A phenylalanine in a loop is the most distinctive residue of this site, which it shares with leucines, an isoleucine and two adjacent aspartates. The target is an AsnC/Lrp ligand binding domain-containing transcription regulator from Paenibacillus ginsengihumi, and the binder is an 84-residue minibinder. Every structure and binding outcome here is computed rather than measured.

Target sequence: MYFDVEVEWAHMDAVAKALLAADETTNVYQMSGRPHLHVHALLDDQEHAERYVRQLRGIEGITSVQAEFLITRYKERGALLI

Starting binder: SRRLTVADYLEIVEIMYNMYRADMEALAREYGMSEAEMKMVLYEMIFILINYPNDEELVDIVRDFLSDEQIEEIYALYREIANR

Here is the predicted structure of the unmutated complex.
């Protein structure tokens, strides 16, 4: 599962560290010049996914979390893959 | 039946990738994916089929990548693992 996470610049390093501390998180990518992190995680059901999103939204410095499946991005012909 | 863990999903991913290797490699080439990326996409497709079977839009997206035979095999593996 893929997450686009908007982060205040001042909190970027602390947020990246907090995300990587979660067992579910497989990768965190910082996009050059933008206050966004692209986050990948492995989850085992809908309740787990909802819990993970709530955990992310509780991190200080995160201003938005948008969840999406990688498959929908590949269906758009790889326009947004990272 | 019991709840599947991440490890259980990863087991289904490996079985499906190896069983349908030619199809998986062809899909990976079509979309410019590494093997690791294709396995992540396969994980999500399995997750969708198990957790969102009635979401017609999501399932239709899965059907763009997986045949009916492949989807049936996923459900067979799911039932086998869920009954352990």
């Amino acid at each position: 599962m893929y997450f686009d996470v908007e982060v205040e610049w001042a909190h970027m390093d602390a947020v990246a560290k907090a995300l990587l501390a979660a067992d579910e998180t497989t990768n965190v990518y910082q996009m050059s010049g933008r206050p966004h992190l692209h986050v990948h995680a492995l989850l085992d059901d809908q309740e787990h996914a909802e819990r993970y999103v709530r955990q992310l939204r509780g991190i200080e410095g995160i201003t938005s979390v948008q969840a999406e499946f990688l498959i929908t991005r590949y269906k758009e012909r790889g326009a947004l893959l990272i | 039946s019991r709840r599947l863990t991440v490890a259980d999903y990863l087991e289904i991913v490996e079985i499906m990738y190896n069983m349908y290797r030619a199809d998986m490699e062809a899909l990976a080439r079509e979309y410019g994916m590494s093997e690791a990326e294709m396995k992540m996409v396969l994980y999500e497709m399995i997750f969708i089929l198990i957790n969102y079977p009635n979401d017609e839009e999501l399932v239709d997206i899965v059907r763009d990548f997986l045949s009916d035979e492949q989807i049936e095999e996923i459900y067979a593996l799911y039932r086998e693992i869920a009954n352990r």

The binder's second helix runs past the target's Leu42, Phe69, Leu70 and Ile71, while its N-terminal end meets the target's Asp44 and Asp45. Each mutant is compared with the baseline, the best design so far.

The binder bearing Phe65Asn is predicted to perform like the baseline, which stays. In the third helix, the phenylalanine only grazes the target's Ile71, Tyr74 and Lys75, and asparagine grazes Ile71 alone. So marginal a ring seems dispensable.

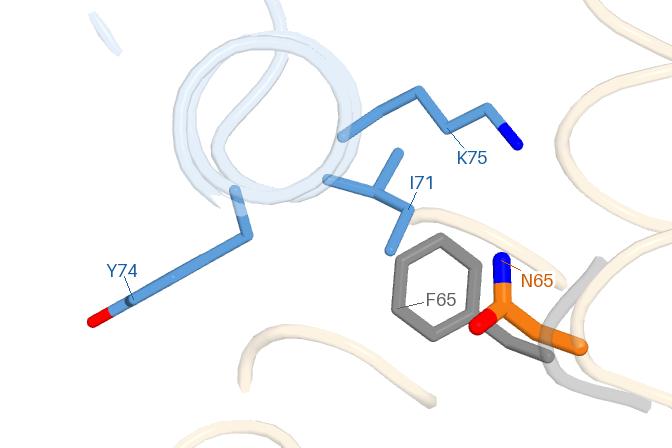
Phe65Asn beside the target's Ile71, Tyr74 and Lys75, with the old side chain gray, the new one orange and target residues blue. Here and below, any dashes link polar atoms that lie close in one sampled model; the discussion ignores those that don't recur across predictions.

Modelling of Tyr52Met against the target places it above the baseline, and it is carried forward. Both side chains rest against the target's Gln46 and Phe69 from a binder loop. Flexible methionine may let its neighbours settle better: the binder's Phe47 now reaches target Gln46, and its Leu10 reaches target Leu42.

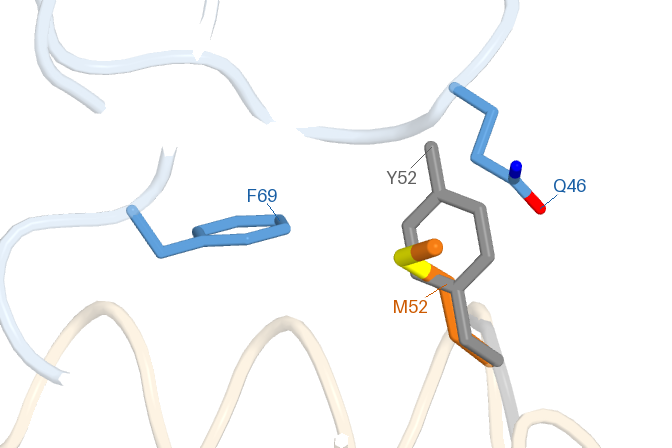
Tyr52Met with the target's Gln46 and Phe69.

All told, the Met40Trp/Val41Met/Tyr43Trp/Met52Phe variant is predicted to bind more weakly and is dropped. Trp40 spreads from the target's Leu42 onto Met1, His40 and Leu70, Met41 adds target Leu70, and Phe52 keeps the same partners. However, Trp43 lacks the tyrosine's hydrogen bond to the target's Leu43 backbone, and binder Phe47 and Asn51 lose contacts. Extra bulk may disturb the second helix, though no single replacement can be blamed.

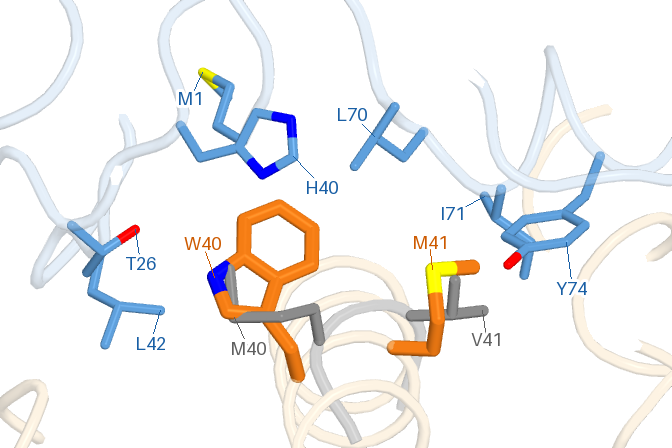
Met40Trp and Val41Met with the target's Met1, His40, Leu42, Leu70, Ile71 and Tyr74.

The binder bearing Tyr31Arg is expected to match the baseline and is not kept. In the first helix, tyrosine lies against the target's Tyr74 and Gly78. Arginine touches Tyr74 and Arg77 and hydrogen bonds to the Tyr74 backbone, apparently an even trade.

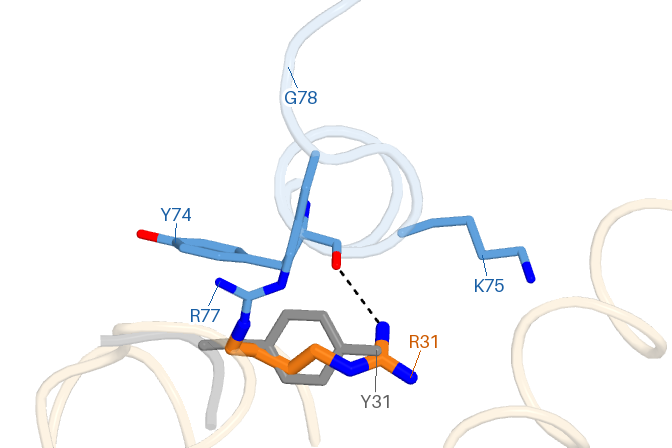
Tyr31Arg near the target's Tyr74, Arg77 and Gly78.

Prediction places Val6Met/Tyr43Ile far below the baseline. Both original residues touch the target's Leu42, and the mutant has no reliably modelled binding position. Isoleucine cannot make the tyrosine's hydrogen bond to target Leu43, and methionine may crowd the space valine filled; either could matter.

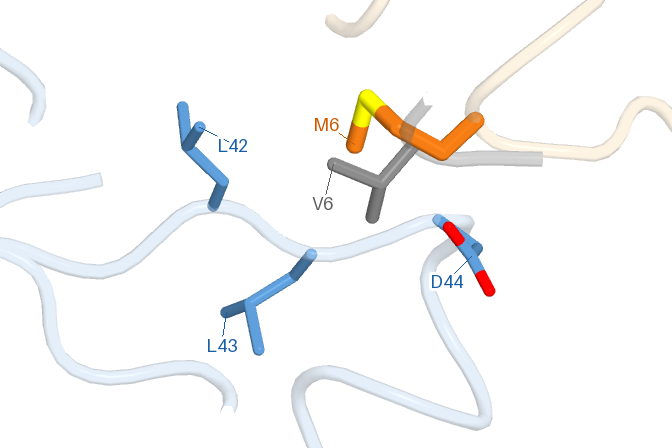
Val6Met near the target's Leu42, Leu43 and Asp44.

Overall, the Leu4Lys/Tyr43Arg/Asn51Gln/Asp64Glu variant is computed to bind far more weakly. The baseline's Leu4 brushes target Asp44, its Tyr43 meets target Leu42 and Leu43, its Asn51 touches target Asp45, and its Asp64 forms a salt bridge with target Lys75. The mutant's placement is too uncertain to read contacts from. Losing Tyr43 is again a suspect, but an unproven one.

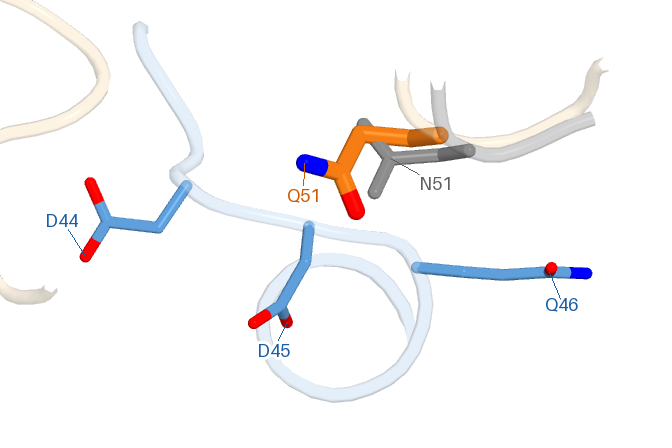
Asn51Gln near the target's Asp44, Asp45 and Gln46.

The binder bearing Ile48Phe/Ile61Val is predicted to fall well short of the baseline. Phe48, in the second helix, keeps the target's Phe69 but loses Ile71, while the shorter Val61, in the third, keeps target Ile71 but loses Lys75. Contacts shift along the first helix too, suggesting that the altered shapes reseat the binder.

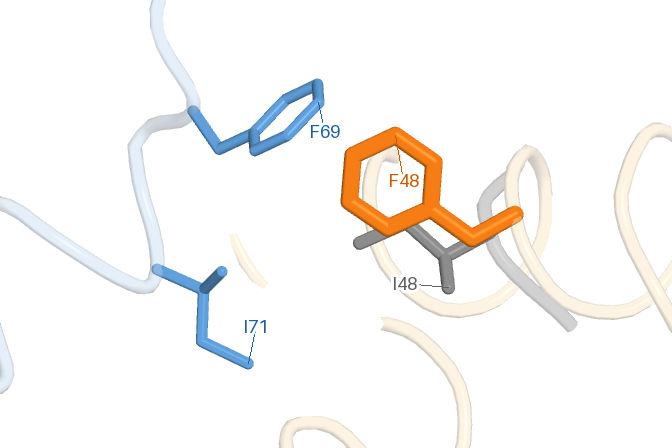
Ile48Phe with the target's Phe69 and Ile71.

Modelling puts Val6Ala/Glu44Asp above the baseline, and both replacements are adopted. Ala6 still touches the target's Leu42, gives up Leu43 and gains a backbone hydrogen bond to target Asp44. The binder's new Asp44 retains hydrogen bonds to the target's Met1 and Leu70 backbones, losing the one to Ile71. Shorter side chains may allow a closer approach, and aspartate has less flexibility to lose on binding, but their contributions cannot be separated.

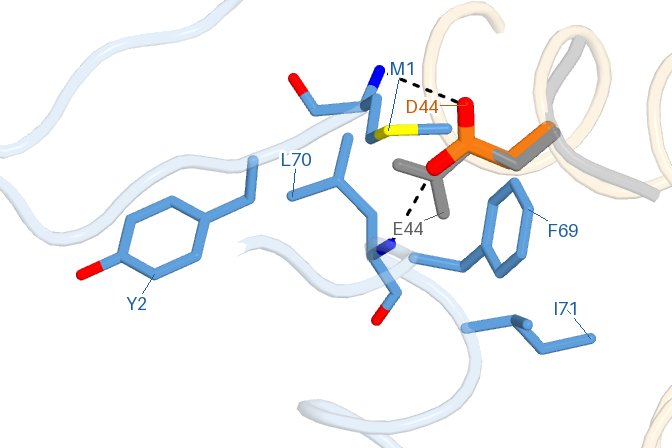
Glu44Asp with the target's Met1, Phe69, Leu70 and Ile71.

Taken together, Glu37Asp/Ile48Phe gives far weaker predicted binding. Position 37 skims the target's Tyr74 either way, and position 48 still meets target Phe69. Yet the binder's Asp44 loses target Phe69 and its bond to the Leu70 backbone, bonding instead to His40. Phe48 appears in two much poorer mutants, so its ring plausibly crowds this spot, though it is never tested alone.

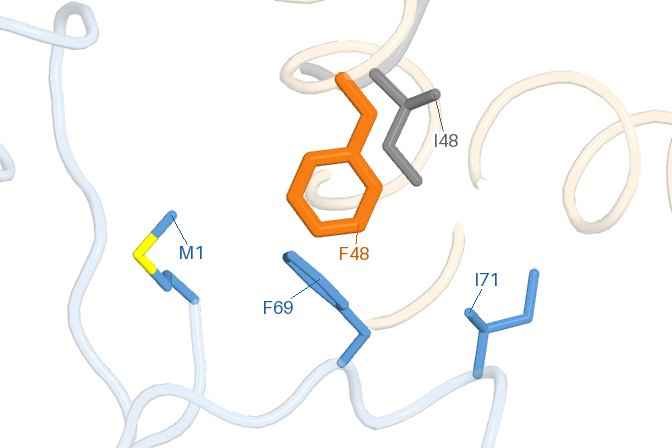
Ile48Phe with the target's Met1, Phe69 and Ile71.

The binder bearing Arg3Asn/Asp8Glu/Tyr9Gln/Glu37Leu is predicted to outperform the baseline and takes its place. Arg3 has by now no steady contact, whereas Asn3 hydrogen bonds to the target's Asp45. Gln9 preserves the bond to the target's Asp44 backbone without the ring's packing, and position 8 stays clear of the target. Leu37 trades a light touch on target Tyr74 for light touches on His40, Leu70 and Leu80, largely nonpolar surroundings that may suit it. The gain belongs to the set as a whole.

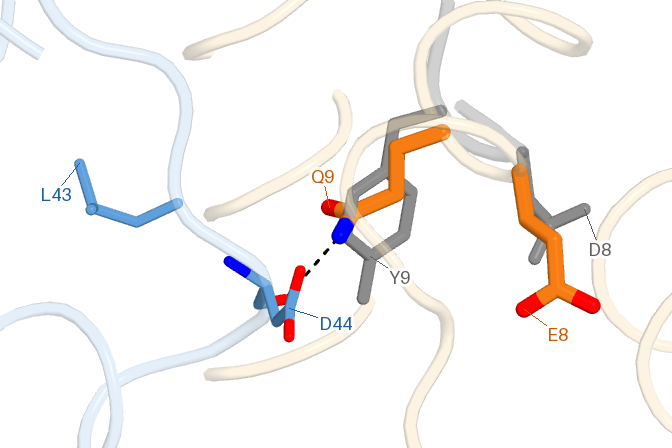
Tyr9Gln and Asp8Glu near the target's Leu43 and Asp44.

Computation ranks Met45Trp below the baseline. Both side chains reach from the second helix to the target's Ile71, but with tryptophan present the binder's Ile48 no longer does. The large ring seems to displace a neighbour while gaining no new partner.

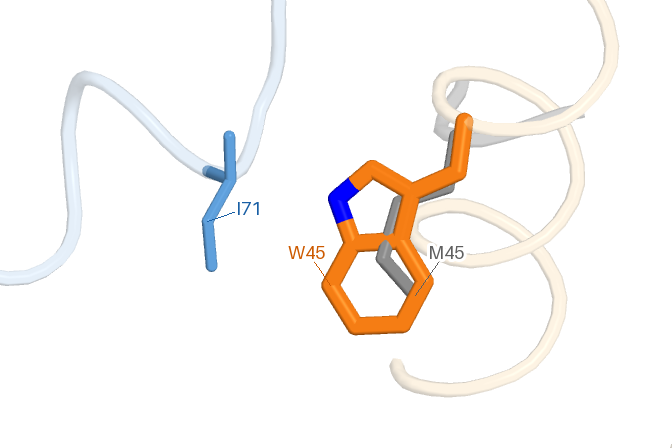
Met45Trp against the target's Ile71.

All told, the Leu4Ile/Asp44Asn/Asn51Phe/Val62Leu variant is expected to bind far more weakly. Binder Leu4 and Val62 make only glancing contacts, but binder Asp44 and Asn51 both hydrogen bond to the target's backbone. Removing the charge from one and the polar group from the other could be costly, although no trustworthy bound structure emerges to show it.

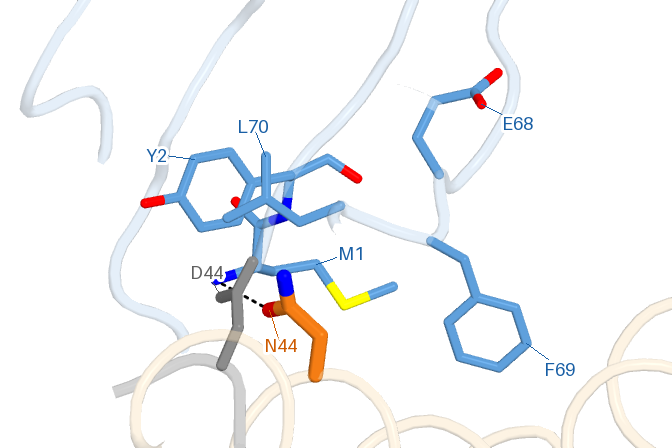
Asp44Asn near the target's Met1, Phe69 and Leu70.

The binder bearing Leu4Ile/Phe47Met is predicted to underperform the baseline by a wide margin. Leu4 just brushes the target's Asp44, whereas Phe47 spans target Met1, Leu43, Asp44, Asp45, Gln46 and Phe69. The mutant cannot be placed with confidence. Loss of that broad ring is the likelier cause, but Leu4Ile, shared with the previous mutant, cannot be excluded.

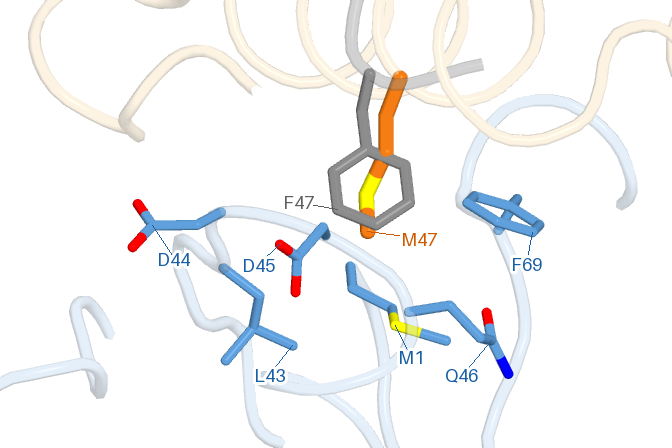
Phe47Met near the target's Met1, Leu43, Asp44, Asp45, Gln46 and Phe69.

Modelling places Ala6Val/Gln9Tyr/Leu37Glu/Asp44Glu far below the baseline. All four restore starting residues. Val6 loses the backbone bond to target Asp44, and the binder's Met33, Val41 and Phe47 each lose a partner. Meanwhile Tyr9 regains packing on target Asp44, Glu37 bonds to target Tyr74, and Glu44 recovers its bond to the target's Ile71 backbone. The contacts alone do not explain so large a drop, but it agrees with the earlier gains.

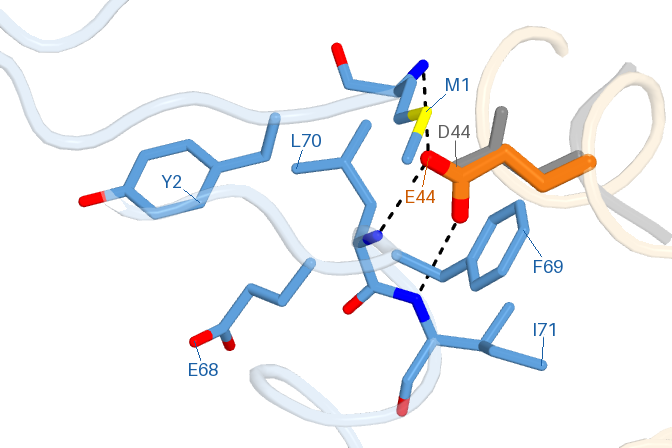
Asp44Glu with the target's Met1, Phe69, Leu70 and Ile71.

On balance, the Asn51Arg variant has weaker predicted binding. Asparagine, late in the second helix, touches the target's Asp45 and hydrogen bonds to its Asp44 backbone. Arginine keeps only the packing and forms no salt bridge despite the nearby acids. Length and geometry seem to matter more here than opposite charge.

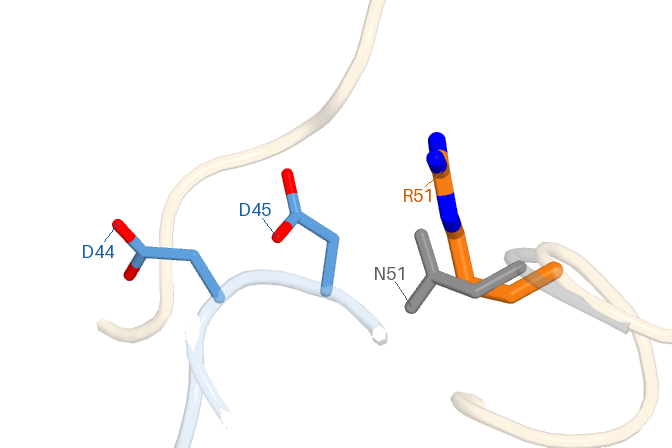
Asn51Arg beside the target's Asp44 and Asp45.

The binder bearing Leu10Phe is computed to perform like the baseline, which stands. Either side chain meets the target's Leu42 from the first helix, so a larger hydrophobe appears tolerated without adding anything.

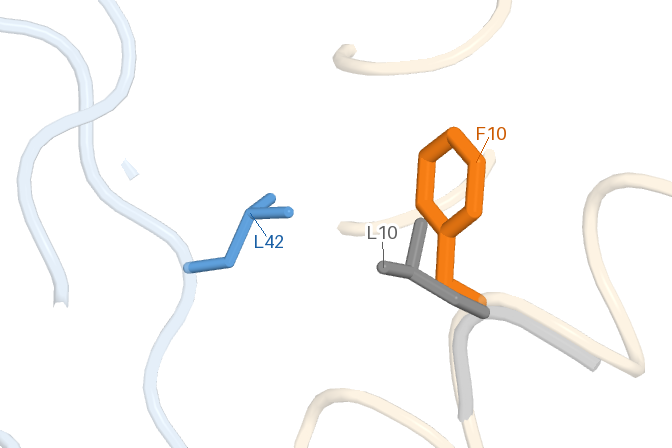
Leu10Phe against the target's Leu42.

The best design carries Arg3Asn/Val6Ala/Asp8Glu/Tyr9Gln/Glu37Leu/Glu44Asp/Tyr52Met. It is predicted to bind far better than the start, with a confidently modelled interface.

Final binder: SRNLTAAEQLEIVEIMYNMYRADMEALAREYGMSEALMKMVLYDMIFILINMPNDEELVDIVRDFLSDEQIEEIYALYREIANR

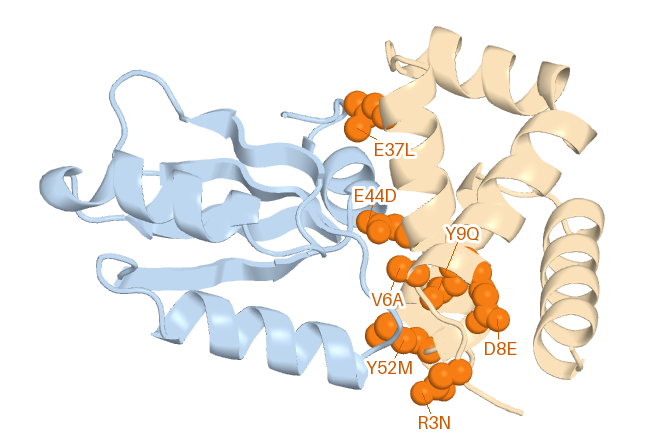
The final complex, with the target pale blue, the binder pale orange and side chains that differ from the start as orange spheres.

The predictions favor a binder that covers the target's Phe69 and Ile71 with closely fitted hydrophobic side chains: Phe47, Ile48, Met52 and Leu58 around the former, and Met45, Ile48 and Ile61 around the latter. They also favor hydrogen bonds to the target's backbone, from binder Asp44 to Met1 and Leu70, from Tyr43 to Leu43, and from Ala6, Gln9 and Asn51 to target Asp44. Small or neutral polar residues appear to suit the acidic loop, though several of these preferences rest on grouped replacements. Binder positions 10, 31 and 65 tolerate the alternatives tried. The changes to avoid are tryptophan at 45, arginine at 51 and, less certainly, a ring at 48 or the loss of Tyr43, Asp44 or Phe47.